# Side-chain replacements in a nanobody against antibiotic biosynthesis monooxygenase

The target was antibiotic biosynthesis monooxygenase from Microbacteriaceae.

Target sequence: MPDSADPVTLIATFRAQQGQGSTVMSLISAYGEVVRAEPGNIFFDIYTDRDDSHAFVIIERYQNHDAFQQHLGGAAGAEFNSHLGPLIEGDGSELQFLRMAP

Starting nanobody, numbered sequentially along the chain: QVQLVESGGGLVQAGGSLRLSCAVSGRTDSIKAMGWFRQAPGKEREFVAGINLRRGSTYVADSAKGRFTISRDNAKNSVYLQMDSLKPEDTALYYCAASNALFGGLPRPEEVVLYWGQGTQVTVSS

Every structure and effect on binding described here was computed, not measured.

## Variant 1: S57N+E111I

Compared with the starting design, which was the first template, S57N+E111I was predicted to reduce affinity sharply. In the template, S57 in CDR2 hydrogen-bonded to target D91, while E111 in CDR3 lay against target P2 and bonded through its backbone to target Q69. The variant could not be placed reliably on the target, so its contacts offered no explanation, and neither replacement could be blamed alone.

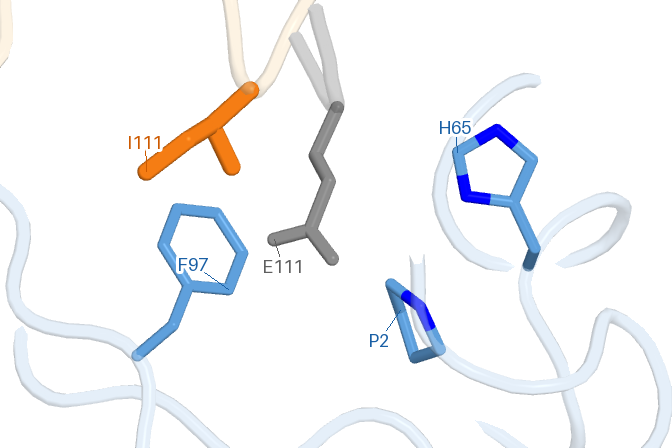
E111I near target P2, H65 and F97, with the variant laid onto the template's pose, the old side chain gray, the new one orange and target residues blue. Only one of the repeated predictions is pictured each time, with dashes for its possible hydrogen bonds; the text follows the consensus of the predictions, so the two can differ.

## Variant 2: A101V

The model suggested that A101V left affinity far lower than before. A101 in CDR3 only grazed target L72 and L95, and with valine no dependable binding arrangement emerged. Valine might seem a natural partner for leucines, but it branches right beside the backbone and may have needed more room than this position offered.

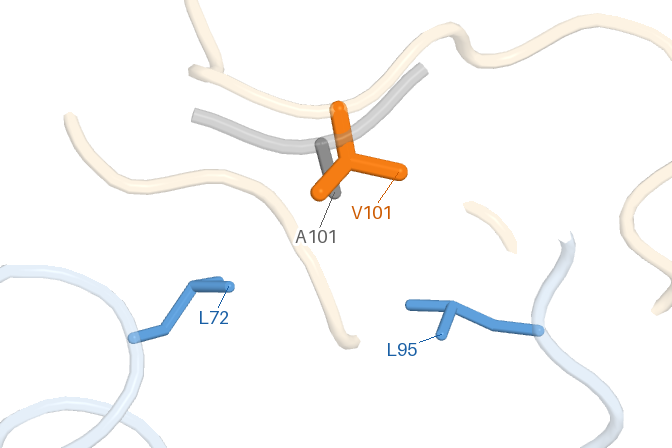
A101V beside target L72 and L95.

## Variant 3: K32T

The K32T variant seemed, in the model, to bind about as strongly as the template. K32 in CDR1 had rested against target N81, whereas the shorter threonine found no lasting partner. Elsewhere, binder N52 and R55 gained hydrogen bonds to the backbone of target D91 and I88, respectively. These gains may have offset the loss, and the template stayed unchanged.

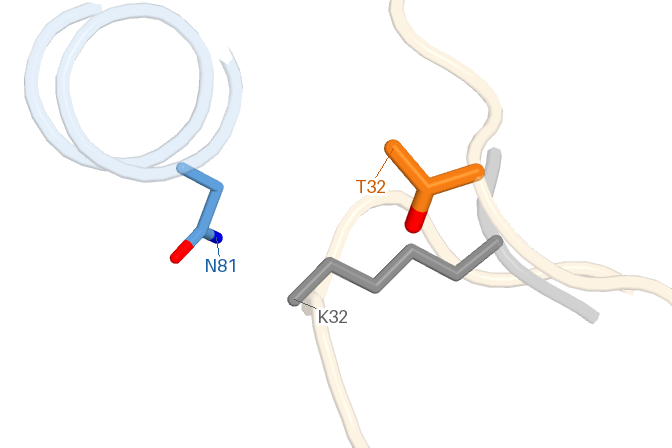
K32T beside target N81.

## Variant 4: K32Q

The binder with K32Q was a stronger predicted hit than the template. Glutamine kept the contact with target N81. Binder N52 gained a hydrogen bond to the backbone of target D91, and binder R55 exchanged its salt bridge with that aspartate for bonds to the backbone of target G85 and I88.

Threonine had produced some of the same gains, so glutamine's advantage may have come from the bond to target G85, or from a neutral amide long enough to reach target N81. This variant became the template.

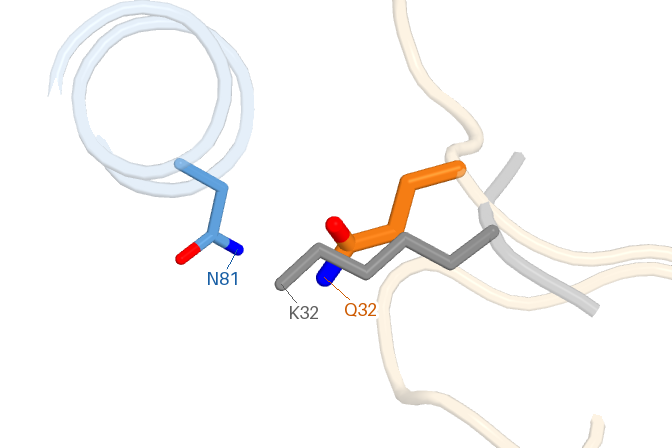
K32Q beside target N81.

## Variant 5: R54M

Relative to the new template, R54M was predicted to reduce affinity. R54 in CDR2 had only brushed target N81, while methionine settled against target N81 and S82. The added contact did not explain the decline. Possibly arginine's positive charge was useful near the acidic target loop carrying E89 and D91.

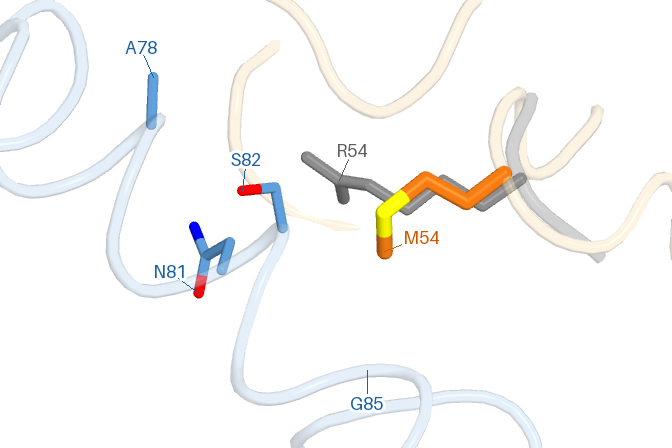
R54M with target A78, N81, S82 and G85.

## Variant 6: S57T+P107R

Modelling indicated that S57T+P107R left affinity lower than before. Threonine retained the hydroxyl chemistry of binder S57, keeping the hydrogen bond to target D91 and adding packing there. Neither proline nor arginine at CDR3 position 107 held a steady contact, but binder N100 lost a hydrogen bond to target N81. Removing proline may have loosened CDR3, although the pair did not isolate that effect.

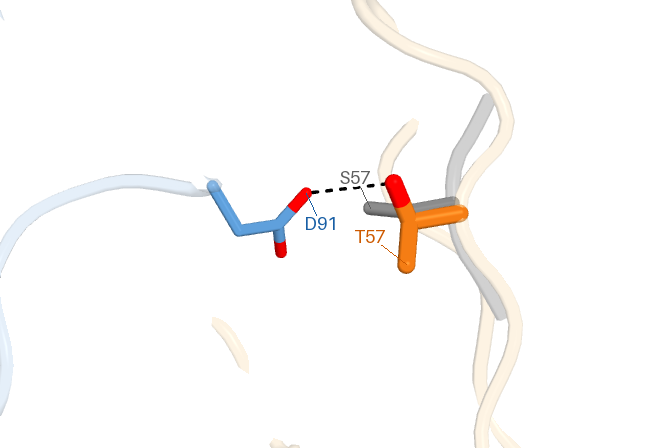
S57T beside target D91.

## Variant 7: S57T+A101V

The S57T+A101V variant appeared in the prediction to bind far less strongly than the template. Binder V101 pressed against target L72, which alanine had only skimmed, but T57 lost serine's hydrogen bond to target D91. Binder Q32 also left target N81, and R55 gave up its bonds to the backbone of target G85 and I88. A restored salt bridge from R55 and closer contact between binder S30 and target A78 evidently did not compensate.

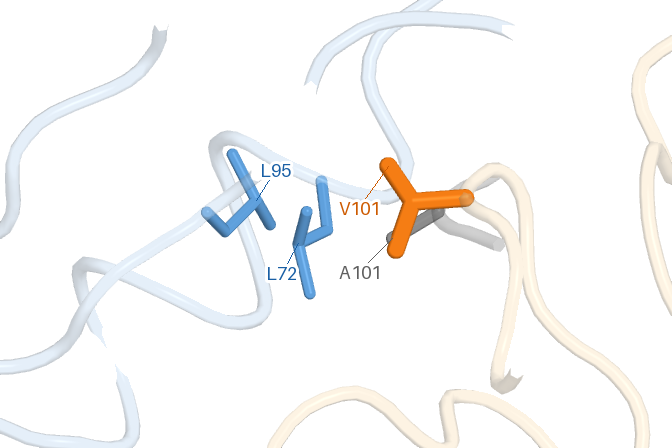
A101V with target L72 and L95.

## Variant 8: R54N

With R54N, the binder was computed to be a weaker hit than the template. Arginine's light touch on target N81 gave way to no stable contact. Binder R108 also ceased to sit near the like-charged target R99, which would ordinarily help. Since both methionine and asparagine fell short, arginine's charge or reach probably mattered at position 54.

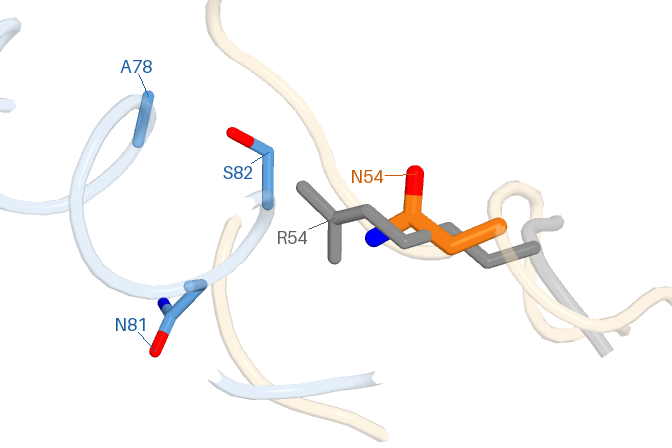
R54N with target A78, N81 and S82.

## Variant 9: L106K

L106K was predicted to lower affinity relative to the template. Like leucine, lysine at this CDR3 position lay against target L95, but it brought a charge to a hydrophobic patch, a likely cost. Binder E111 gained contact with target F97 while losing its backbone bond to target Q69. Binder N100 and L102 also lost their holds on target N81 and G92, respectively.

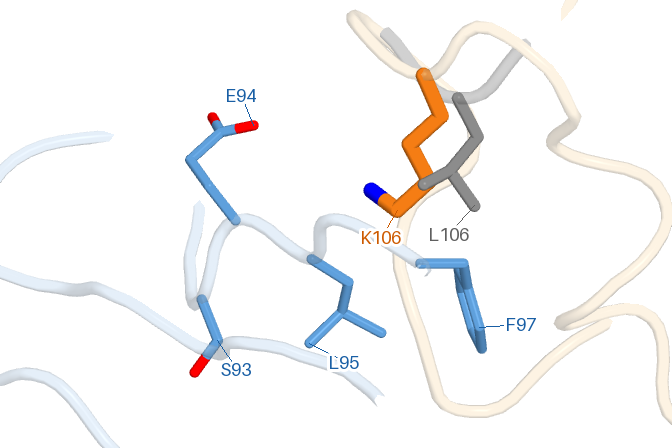
L106K with target S93, E94, L95 and F97.

## Variant 10: D29L+S30F

According to the model, D29L+S30F left affinity much lower than before. Both original CDR1 residues had sat at the fringe of target A78. L29 made no persistent contact, while F30 lay across target A75 and A78. These contacts did not account for so large a drop, though hydrophobic side chains may have been poorly suited to the rim of the interface.

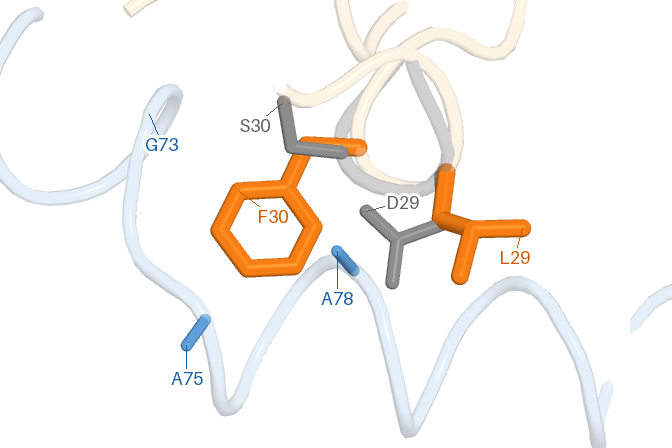
D29L+S30F with target G73, A75 and A78.

## Variant 11: A101V

The A101V variant, now built on K32Q, seemed in the model to bind much less strongly than the template. Valine turned alanine's marginal contacts with target L72 and L95 into real packing. However, binder N52 stopped packing against target D91, and binder N100 lost its hydrogen bond to target N81. The extra bulk plausibly bought local contact at the expense of the surrounding fit.

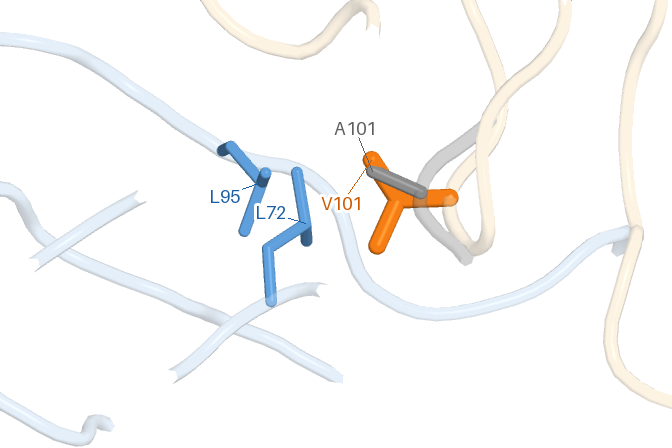
A101V next to target L72 and L95.

## Variant 12: L102F

The binder carrying L102F was a far weaker predicted hit than the template. L102 in CDR3 had fitted against target D91 and G92, and phenylalanine kept only the former. Binder V112 gained contact with target F68, but binder N100 lost its bond to target N81. A broad, rigid ring may have followed the target loop less well than leucine.

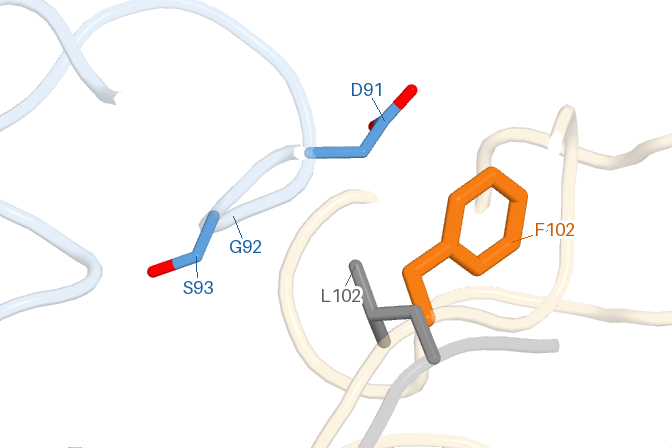
L102F with target D91, G92 and S93.

## Variant 13: S30R

Compared with the template, S30R was predicted to preserve affinity. Where binder S30 had scarcely reached target A78, arginine hydrogen-bonded to the backbone of target G73 and leaned on target A75. The cost of ordering a long, flexible side chain may have cancelled those gains. The replacement was not carried forward.

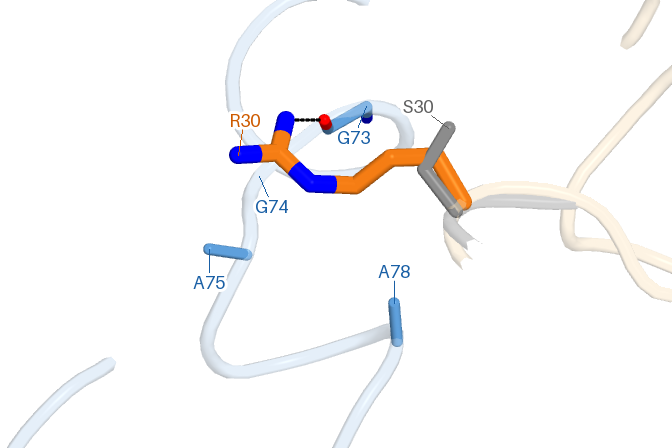
S30R with target G73, G74, A75 and A78.

## Variant 14: L106K+V112I

The model put affinity lower than before with L106K+V112I. Isoleucine at CDR3 position 112 met target F97 as valine had, but K106 lost leucine's contact with target L95. Binder R55 also stopped packing against target D91, and the bond from binder N100 to target N81 disappeared. L106K had been unfavorable alone and could explain the decline, leaving the effect of V112I uncertain.

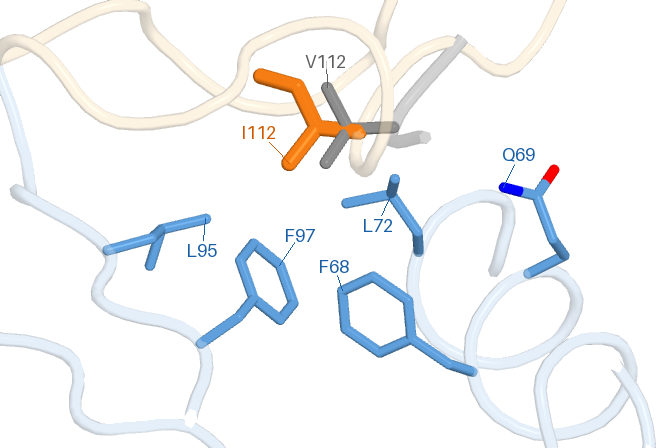
V112I with target F68, Q69, L72, L95 and F97.

## Variant 15: S30N+L106I

As modelled, the S30N+L106I variant bound far less strongly than the template. Binder N30 remained peripheral, just reaching target G73 and A78, and I106 kept leucine's contact with target L95. Binder E111 and V112 even gained packing against target F97 and F68, respectively. The contacts left this loss unexplained, and neither replacement was tried alone.

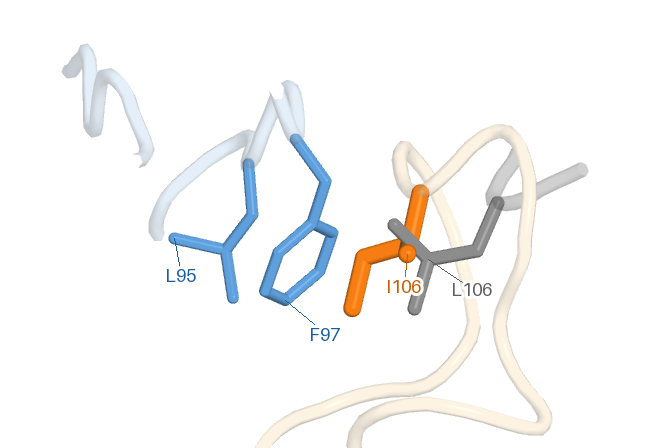
L106I with target L95 and F97.

## Variant 16: E111D+V113L

E111D+V113L made the binder a much weaker computed hit than the template. Both original CDR3 residues had hydrogen-bonded through their backbones to target Q69. Those bonds vanished as the binder shifted, leaving D111 against target F97 and L113 hardly touching target Q69.

Binder L102 and G104 formed new backbone bonds with target S93, but binder N52 lost a bond to target D91 and binder L106 left target L95. Even conservative replacements could apparently reposition a loop that bound through its backbone.

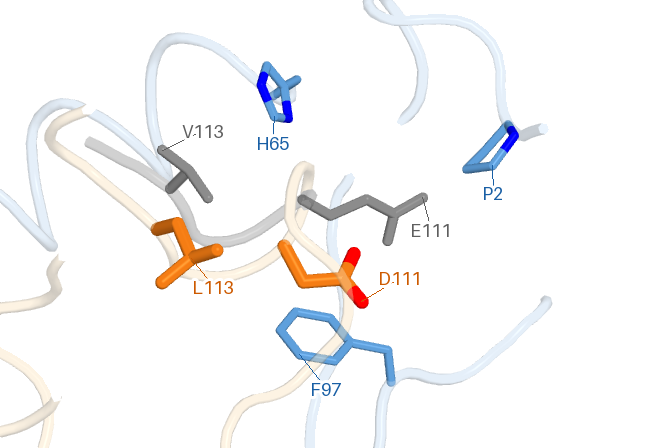
E111D+V113L with target P2, H65 and F97.

## Variant 17: Q32K+L102F

Against the template, Q32K+L102F was predicted to reduce affinity greatly. Binder Q32 had contacted target N81, and binder L102 had covered target D91 and G92, but the variant yielded no trustworthy pose for comparison. The result agreed with the single replacements, which had favored glutamine over lysine and leucine over phenylalanine.

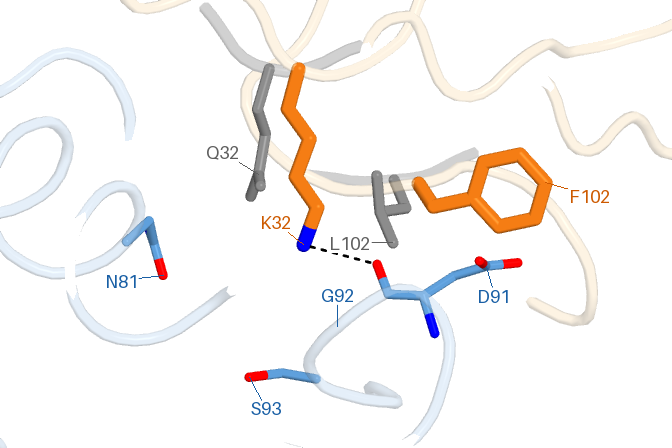
Q32K+L102F with target N81, D91, G92 and S93.

## Variant 18: S30G+N52S

The model suggested that S30G+N52S left affinity higher than before. Binder G30, like serine, only grazed target A78. In CDR2, S52 kept a hydrogen bond and packing with target D91, though not asparagine's bond to its backbone. Binder R54 took over the bond to the target G85 backbone from R55, binder L106 gained contact with target F97, and binder N100 lost its bond to target N81.

Smaller residues may have let the loops settle more comfortably, but neither replacement could be credited alone. Both joined K32Q in the template.

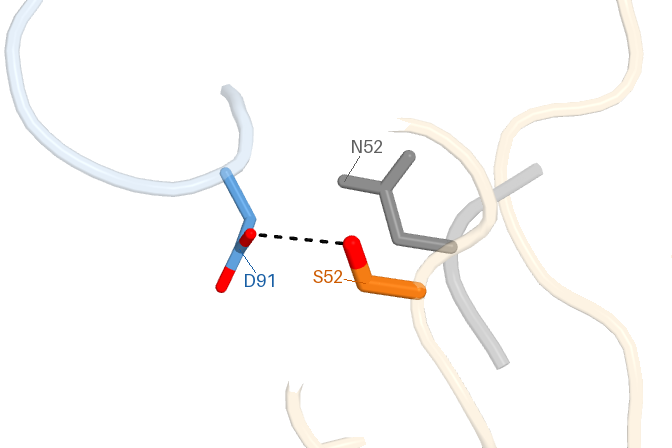
N52S beside target D91.

## Variant 19: S99T+A101V

The S99T+A101V variant was expected to bind far less strongly than the updated template. In CDR3, T99 lost serine's faint contact with target L72. V101 only skimmed target L72 and L95, as alanine had, along with target N81, while binder R55 regained its salt bridge to target D91. These small changes explained little, but every variant containing A101V had fared badly, making valine the likelier cause.

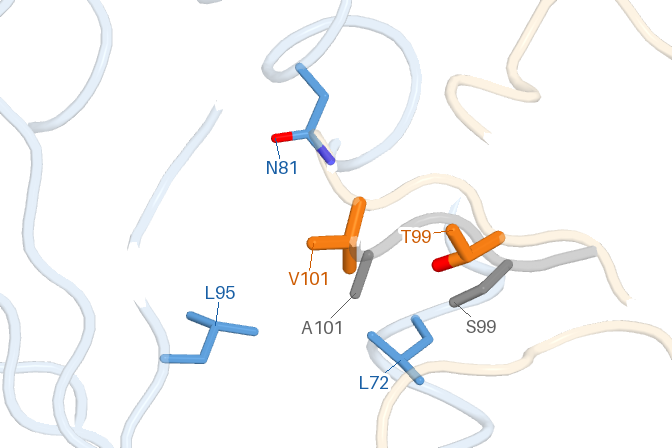
S99T+A101V with target L72, N81 and L95.

## The final design: S30G+K32Q+N52S

Variant 18 was the best design overall, with a confidently modelled interface and predicted binding far stronger than that of the starting nanobody.

Final sequence: QVQLVESGGGLVQAGGSLRLSCAVSGRTDGIQAMGWFRQAPGKEREFVAGISLRRGSTYVADSAKGRFTISRDNAKNSVYLQMDSLKPEDTALYYCAASNALFGGLPRPEEVVLYWGQGTQVTVSS

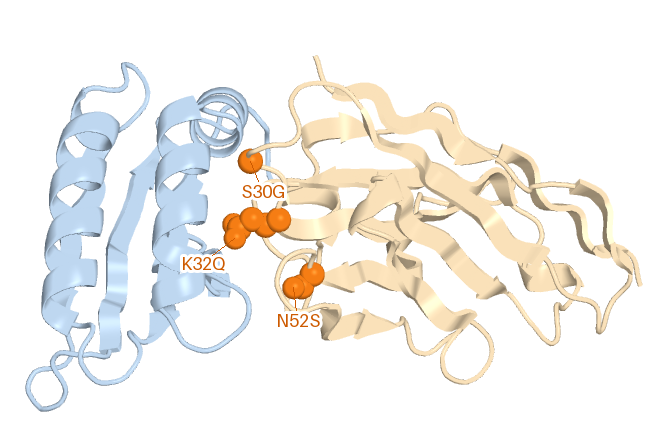
The whole final complex, with the target pale blue, the binder pale orange and the side chains changed by S30G+K32Q+N52S as orange spheres.

## What this target wants from a binder

The predictions favored polar partners for the target surface from G85 to G92. Binder S52 and S57 offered small hydroxyl side chains to target D91, R54 and R55 hydrogen-bonded to the target backbone, and L102 supplied aliphatic packing. Against target N81, glutamine was preferred to lysine or threonine at binder position 32. Glycine at position 30 was favored together with S52.

The hydrophobic patch at target L72, L95 and F97 was best served by the binder's aliphatic L106, V112 and L114. Hydrogen bonds framed it, from binder N100 to the backbone of target L72 and from the backbone of binder E111 to target Q69.

In the binder, the predictions disfavored valine in place of the small A101, phenylalanine at 102, lysine at 106, neutral replacements for R54, and the paired change E111D+V113L. Added local packing often accompanied weaker predicted binding, so the favored design kept CDR3 intact and used smaller side chains at selected positions in CDR1 and CDR2.